User: How does this starting minibinder sit on its target, the UPF0102 protein BGO76_02070 from an unclassified Caedibacter?

Starting design: MSERERRLREEAEAAAEFHVFLQRVAVELEALKRRNPSHVAYYESVRKEIRELLEEFDEVIRQV

Target: MQAERKGRWAERISRILLRLKGYQILATRYKTPVGEIDIIAKRRKILAIIEVKARSTQSLALESLGFSQQQRIQRAATWFLSKNPKLASLQVRFDIILVLPLRWNHLQNMWFIQNGD

A model of the two together, with the target as the first chain:
């Protein structure tokens, strides 16, 4: 319960800071049958698919993002784009926002869509 | 200390930390408004969201 509330606060704070950096928030807690995305935002030609991690240290936050979660986020991003074809020209970027005690780190380009088939 | 009291104290500690951080963000927002007068309405909408979240933090802190 406390972890979920802290996570929701971290997401709201992240949304605020993204807006101050010039991002337009397109969706929050975007749920699909294949996965969930914490924040979808755009700025210029970038469509940012963002996972928010509220952890005590940066290493703990990065360790909590495993391969299976990355795959679910990638599938959810594909789902989002299928429902929003006008955004297909944007460059998709996968980001992590770390919300640490008294700090906020926006790590860009943390992984790419696995398009290989 | 009960499990409920422990959870409330932990929530209040997180709220206090985020409150401090978000107050600093509010200061930076005011500087952005001064530097970008054509975007004041946009920054005011962000300021409203900041105020609402700070009020929520204050309420959680007062519960302990």
């Amino acid at each position: 319960m406390q972890a979920e509330r802290k996570g929701r606060w971290a997401e709201r704070i992240s949304r605020i800071l993204l807006r101050l950096k010039g991002y337009q928030i397109l969706a929050t807690r975007y749920k699909t049958p294949v996965g969930e995305i914490d924040i979808i935002a755009k700025r210029r030609k970038i469509l940012a698919i963002i996972e928010v991690k509220a952890r005590s240290t940066q290493s703990l936050a990065l360790e909590s993002l495993g391969f299976s979660q990355q795959q679910r986020i990638q599938r959810a991003a594909t789902w989002f784009l299928s429902k929003n074809p006008k955004l297909a020209s944007l460059q998709v970027r996968f980001d992590i926002i770390l919300v640490l005690p008294l700090r906020w780190n926006h790590l860009q380009n943390m992984w790419f869509i696995q398009n290989g088939d | 200390m009960s499990e409920r009291e422990r959870r409330l104290r932990e929530e209040a500690e997180a709220a206090a930390e985020f409150h401090v951080f978000l107050q600093r963000v509010a200061v930076e927002l005011e500087a952005l408004k001064r530097r970008n007068p054509s975007h004041v309405a946009y920054y005011e909408s962000v300021r409203k969201e900041i105020r609402e979240l700070l009020e929520e933090f204050d309420e959680v802190i007062r519960q302990v």

Expert: Two binder helices lie against a helical stretch of the target. The first covers target Trp9, Ile13, Leu17 and Leu20 and reaches the loop at Leu102. The second also meets target Trp9 and Leu20, covers Ile16, and forms salt bridges with Arg12, Arg15 and Arg19. All structures and binding outcomes here are predicted, not measured.

User: What happens with binder Phe18 to Glu and Tyr42 to Leu?

Expert: The variant ranks far lower than the parent sequence, meaning the best design so far. In the first helix, Phe18 touches target Lys6, Trp9, Ile13 and Val99, whereas Glu keeps only Ile13. In the second, Leu42 loses tyrosine's hydrogen bond to the target Arg19 backbone. Putting a charge in a greasy patch is probably costly, though either edit could contribute.

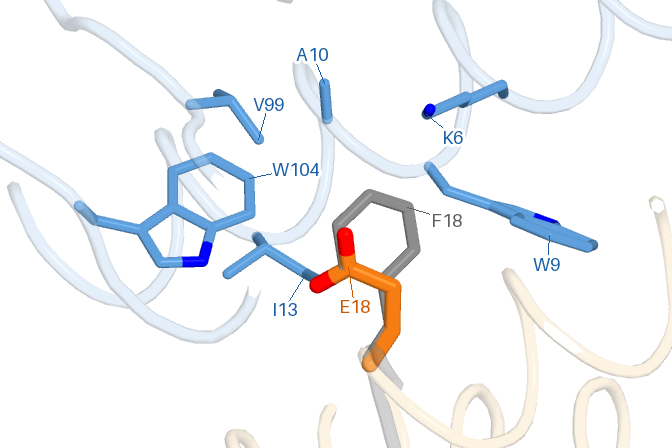
Phe18 to Glu, with the old side chain gray, the new one orange, and target residues including Trp9, Ile13 and Val99 blue. Dashes in these pictures mark polar contacts in a single prediction; only those that persist from model to model count as bonds in the text.

User: What about Arg7 to Tyr?

Expert: It is predicted to be neutral and is not kept. Early in the first helix, arginine rests against target Gln2, which tyrosine only grazes, suggesting that this contact matters little.

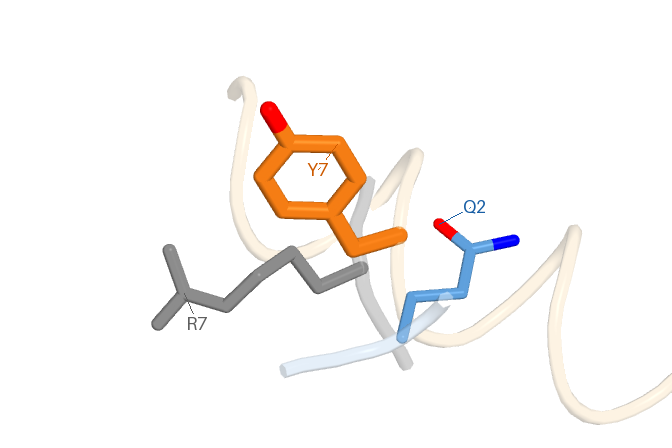
Arg7 to Tyr beside target Gln2.

User: And Glu49 to Lys with Phe57 to Met, in the second helix?

Expert: That comes out far behind in the prediction. Glu49 forms salt bridges with target Arg15 and Arg19, while lysine brings a positive charge close to Arg19. Binder Ser45 and Val46 also lose that arginine. Met57 still touches target Trp9, so repulsion is a plausible cause, although the edits are not separated.

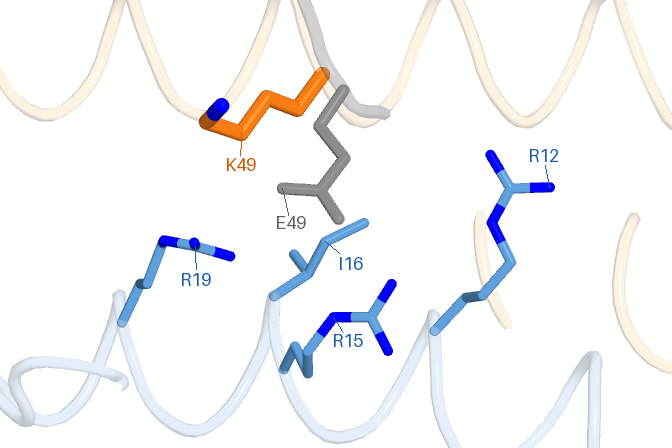
Glu49 to Lys near target Arg12, Arg15, Ile16 and Arg19.

User: How do Glu11 to Leu and Leu53 to Ala fare?

Expert: The variant is expected to be a weaker binder. Position 11, in the first helix, trades its salt bridge with target Arg5 for packing against Gln2, Arg5, Lys6 and Trp9. Ala53, in the second, still meets target Arg12 but offers less surface. Either the missing charge or the smaller side chain could be responsible.

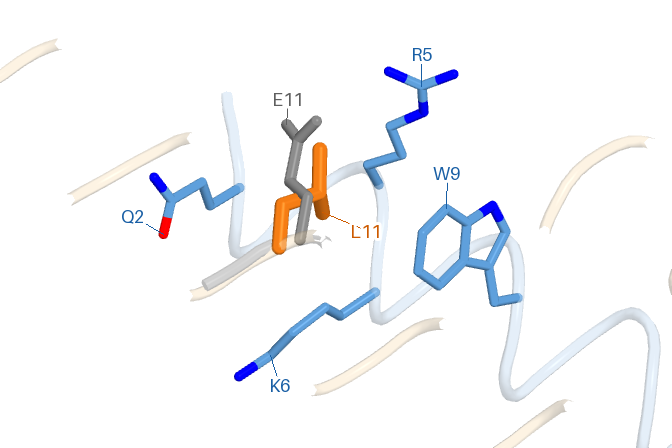
Glu11 to Leu among target Gln2, Arg5, Lys6 and Trp9.

User: What about Glu11 to Asp with Leu29 to Ala?

Expert: This ranks higher and becomes the parent sequence. The shorter acid preserves the salt bridge to target Arg5. Farther along the first helix, Ala29 settles against target Leu20, which leucine only brushed. Shorter side chains may let the helix sit more comfortably, but neither edit can be credited alone.

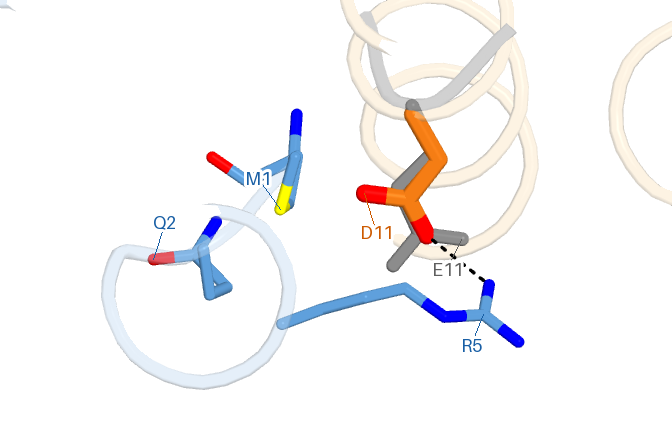
Glu11 to Asp near target Met1, Gln2 and Arg5.

User: And Phe21 to Ile?

Expert: It is predicted to be beneficial and is carried forward. Midway along the first helix, isoleucine retains the ring's contacts with target Leu102, Arg103 and Trp104 but gives up Ile13 and Leu17. Meanwhile, binder Ala14 gains target Lys6 and Trp9. A more compact hydrophobic residue here may allow a closer fit elsewhere.

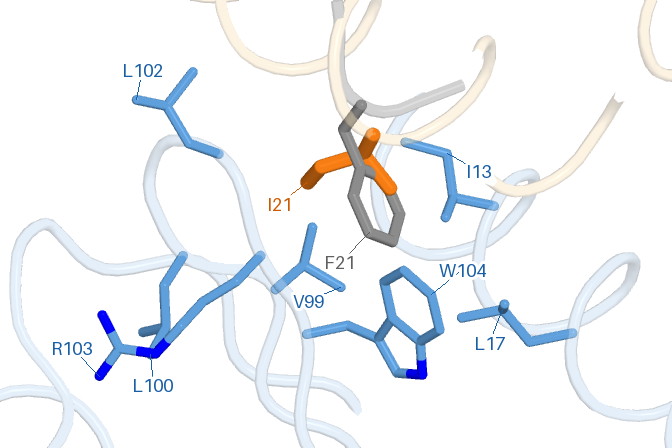
Phe21 to Ile amid target Ile13, Leu17, Leu102, Arg103 and Trp104.

User: What does Glu49 to Ile do?

Expert: It ranks about level, so the parent sequence stays. Isoleucine keeps contact with target Ile16, but the salt bridges to Arg15 and Arg19 disappear, as does binder Ser45's hydrogen bond. Those bridges appear dispensable, at least with this replacement.

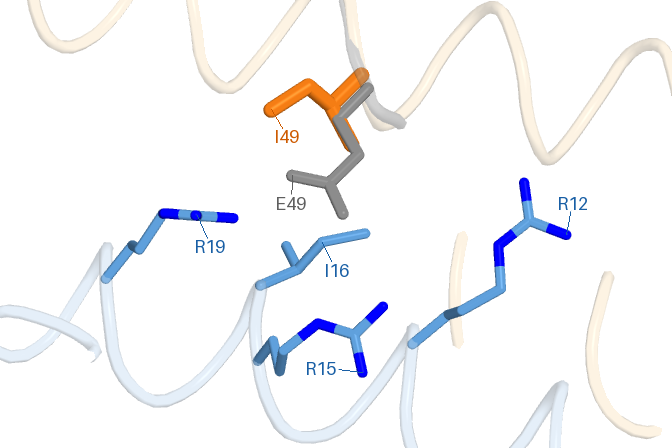
Glu49 to Ile beside target Arg15, Ile16 and Arg19.

User: Suppose the edits are Ala14 to Tyr and Glu49 to Tyr?

Expert: Together they are predicted to be deleterious. Tyr14 touches target Lys6 and Trp9, as alanine does. Tyr49 stays against target Ile16 and exchanges the salt bridges for a hydrogen bond to Arg12. Since isoleucine manages without those bridges, ring bulk at one or both sites seems a likelier cause.

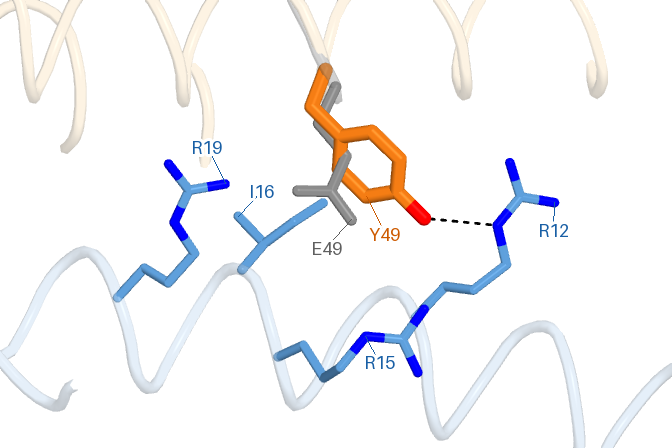
Glu49 to Tyr with target Arg12, Arg15, Ile16 and Arg19.

User: How about Ala29 to Gln and Val46 to Ile?

Expert: The prediction is essentially unchanged, and neither is kept. Gln29 still meets target Leu20, and Ile46, in the second helix, lies against target Arg19 and Leu20 just as valine does. Both sites seem to have some spare room.

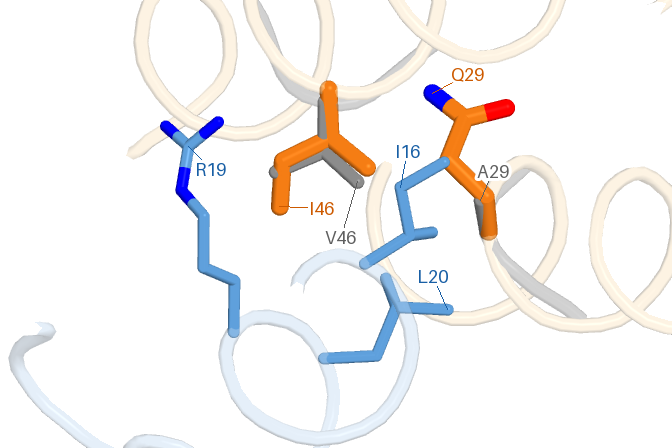
Val46 to Ile and Ala29 to Gln around target Ile16, Arg19 and Leu20.

User: And Asp11 to Tyr?

Expert: The variant ranks lower. Tyrosine hydrogen-bonds to target Arg5 and leans against it and Trp9, but the salt bridge is gone. This single edit suggests that extra packing cannot replace the acid here, consistent with the earlier leucine variant.

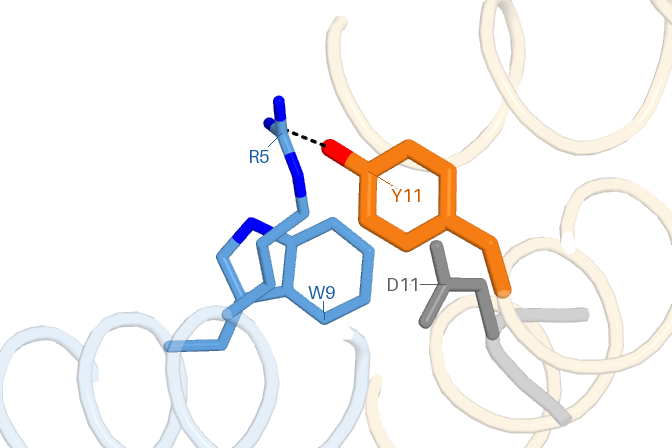
Asp11 to Tyr beside target Arg5 and Trp9.

User: What comes of Ala14 to Ser with Tyr42 to His?

Expert: The pair is predicted to be neutral, leaving the parent sequence in place. Serine remains small and keeps alanine's contacts with target Lys6 and Trp9. Histidine reproduces tyrosine's packing and backbone hydrogen bond at target Arg19, which probably explains the tolerance.

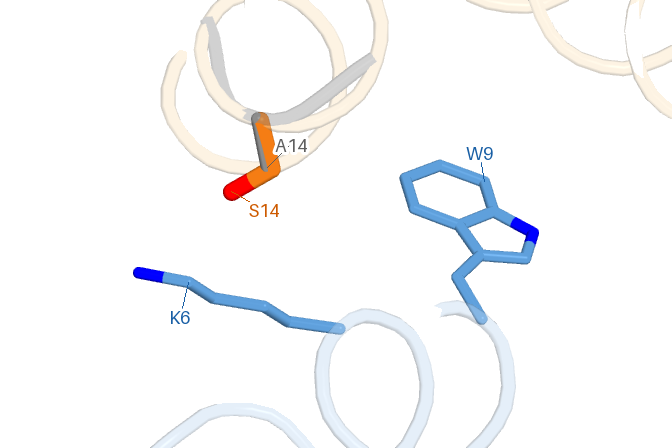
Ala14 to Ser next to target Lys6 and Trp9.

User: What about Leu53 to Trp and Glu56 to Tyr?

Expert: They come out behind in the prediction. Trp53 keeps target Arg12 and adds Trp9. One helical turn along, Tyr56 merely rests against target Trp9, whereas glutamate hydrogen-bonds to it and pairs with Arg12. Binder Glu49 also loses its bridge to target Arg15. The added aromatic surface apparently fails to repay those polar losses.

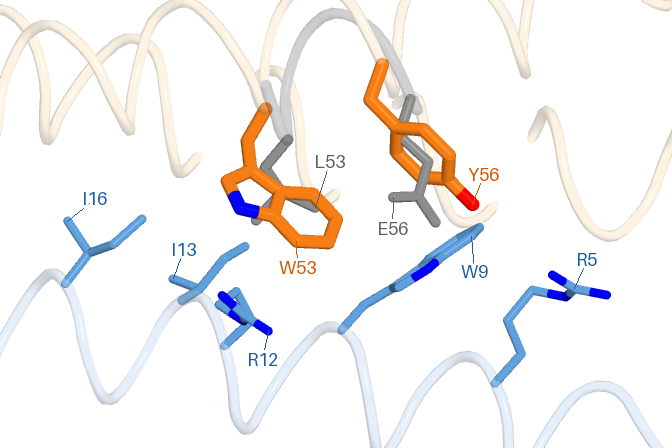
Leu53 to Trp and Glu56 to Tyr near target Trp9 and Arg12.

User: And Ile21 to Ala with Ser45 to Glu?

Expert: A weaker binder is expected. Ala21 retains target Leu102 and Trp104 but loses Arg103. In the second helix, Glu45 replaces a hydrogen bond to target Arg19 with a salt bridge, while binder Glu49 loses its bridge to target Arg15. Alanine may be too small, though the new acid could also contribute.

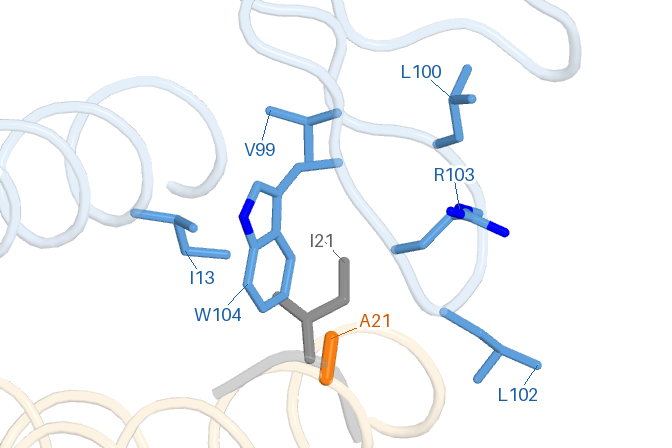
Ile21 to Ala facing target Leu102, Arg103 and Trp104.

User: How does Ala15 to Lys fare?

Expert: It ranks far lower. This first-helix position still touches target Trp9, but binder Ala14 and Val60 lose contact with that ring, and Glu56 loses its hydrogen bond to it. Although binder Leu22 gains target Ile13, the long, charged lysine probably disrupts the fit of both helices around the tryptophan.

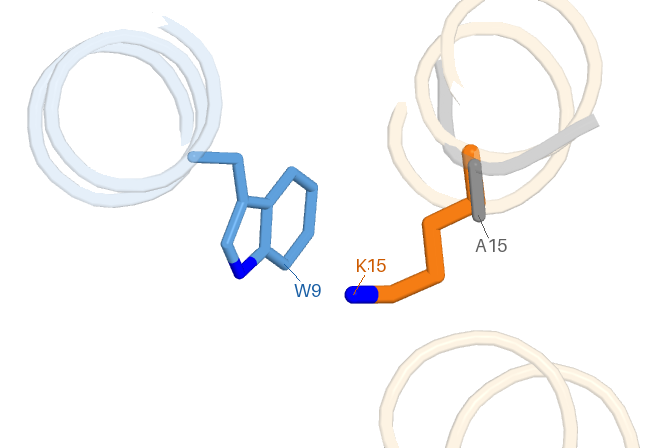
Ala15 to Lys beside target Trp9.

User: What about Val25 to Phe with Val60 to Ala?

Expert: This comes out ahead in the prediction and becomes the parent sequence. In the first helix, Val25 touches target Leu17 and Trp104, and phenylalanine extends that reach to Ile13, Ile16 and Leu20. Ala60, late in the second helix, keeps target Trp9, while binder Ala29 and Tyr43 lose target Leu20. Fuller coverage of the hydrophobic patch may explain the gain, but the edits are not tested apart.

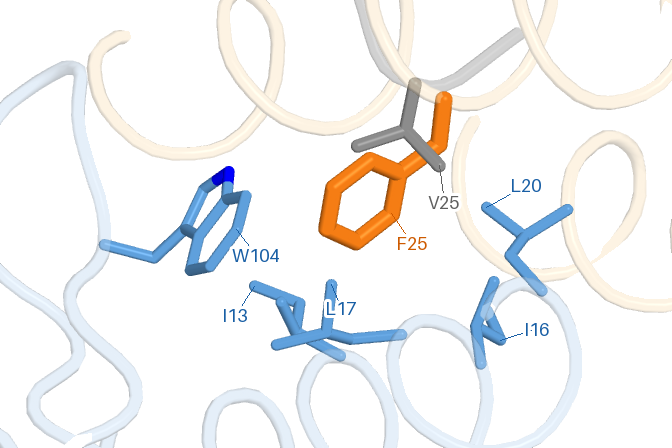
Val25 to Phe among target Ile13, Ile16, Leu17, Leu20 and Trp104.

User: And Glu49 to Asp?

Expert: It ranks about the same and is not adopted. The shorter acid keeps target Ile16 and the bridge to Arg19 but loses Arg15, again suggesting that this pairing is optional.

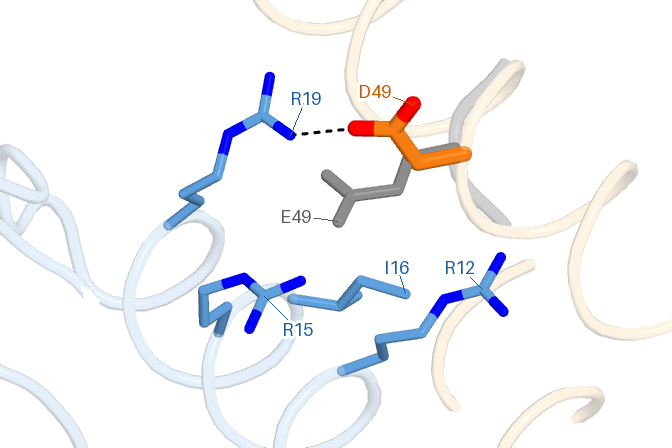
Glu49 to Asp near target Arg15, Ile16 and Arg19.

User: Which design is best overall?

Expert: The one carrying Glu11 to Asp, Phe21 to Ile, Val25 to Phe, Leu29 to Ala and Val60 to Ala. It ranks far higher than the start, with a confidently predicted interface.

Final design: MSERERRLREDAEAAAEFHVILQRFAVEAEALKRRNPSHVAYYESVRKEIRELLEEFDEAIRQV

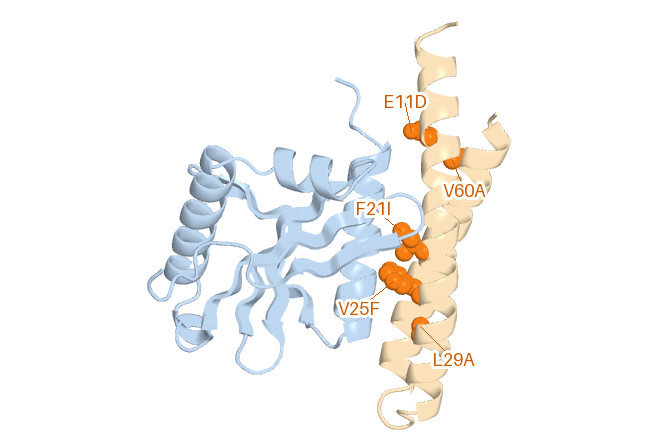
The final complex, with the target pale blue, the binder pale orange, and side chains that differ from the start as orange spheres.

User: What does this target want from a binder?

Expert: The predictions favor a hydrophobic center with polar partners around it. Binder Phe18 spans target Trp9, Ile13 and Val99, a medium-sized Ile21 meets the target's Leu102 loop, and binder Phe25 covers the patch around target Leu17. Support for the phenylalanines comes from paired edits.

Around target Trp9, the favored design has small residues at binder positions 14, 15 and 60. It also keeps an acid at 11 for target Arg5, glutamate at 56 for target Trp9 and Arg12, and a hydrogen-bonding ring at 42 for the target Arg19 backbone. Binder position 49 is more permissive, accepting Glu, Asp or Ile.

The clearest edits to avoid are lysine at 15 and tyrosine at 11. Paired variants also argue against a charge at 18, alanine at 21, a positive charge at 49, and large rings at 14 and 49 or at 53 and 56.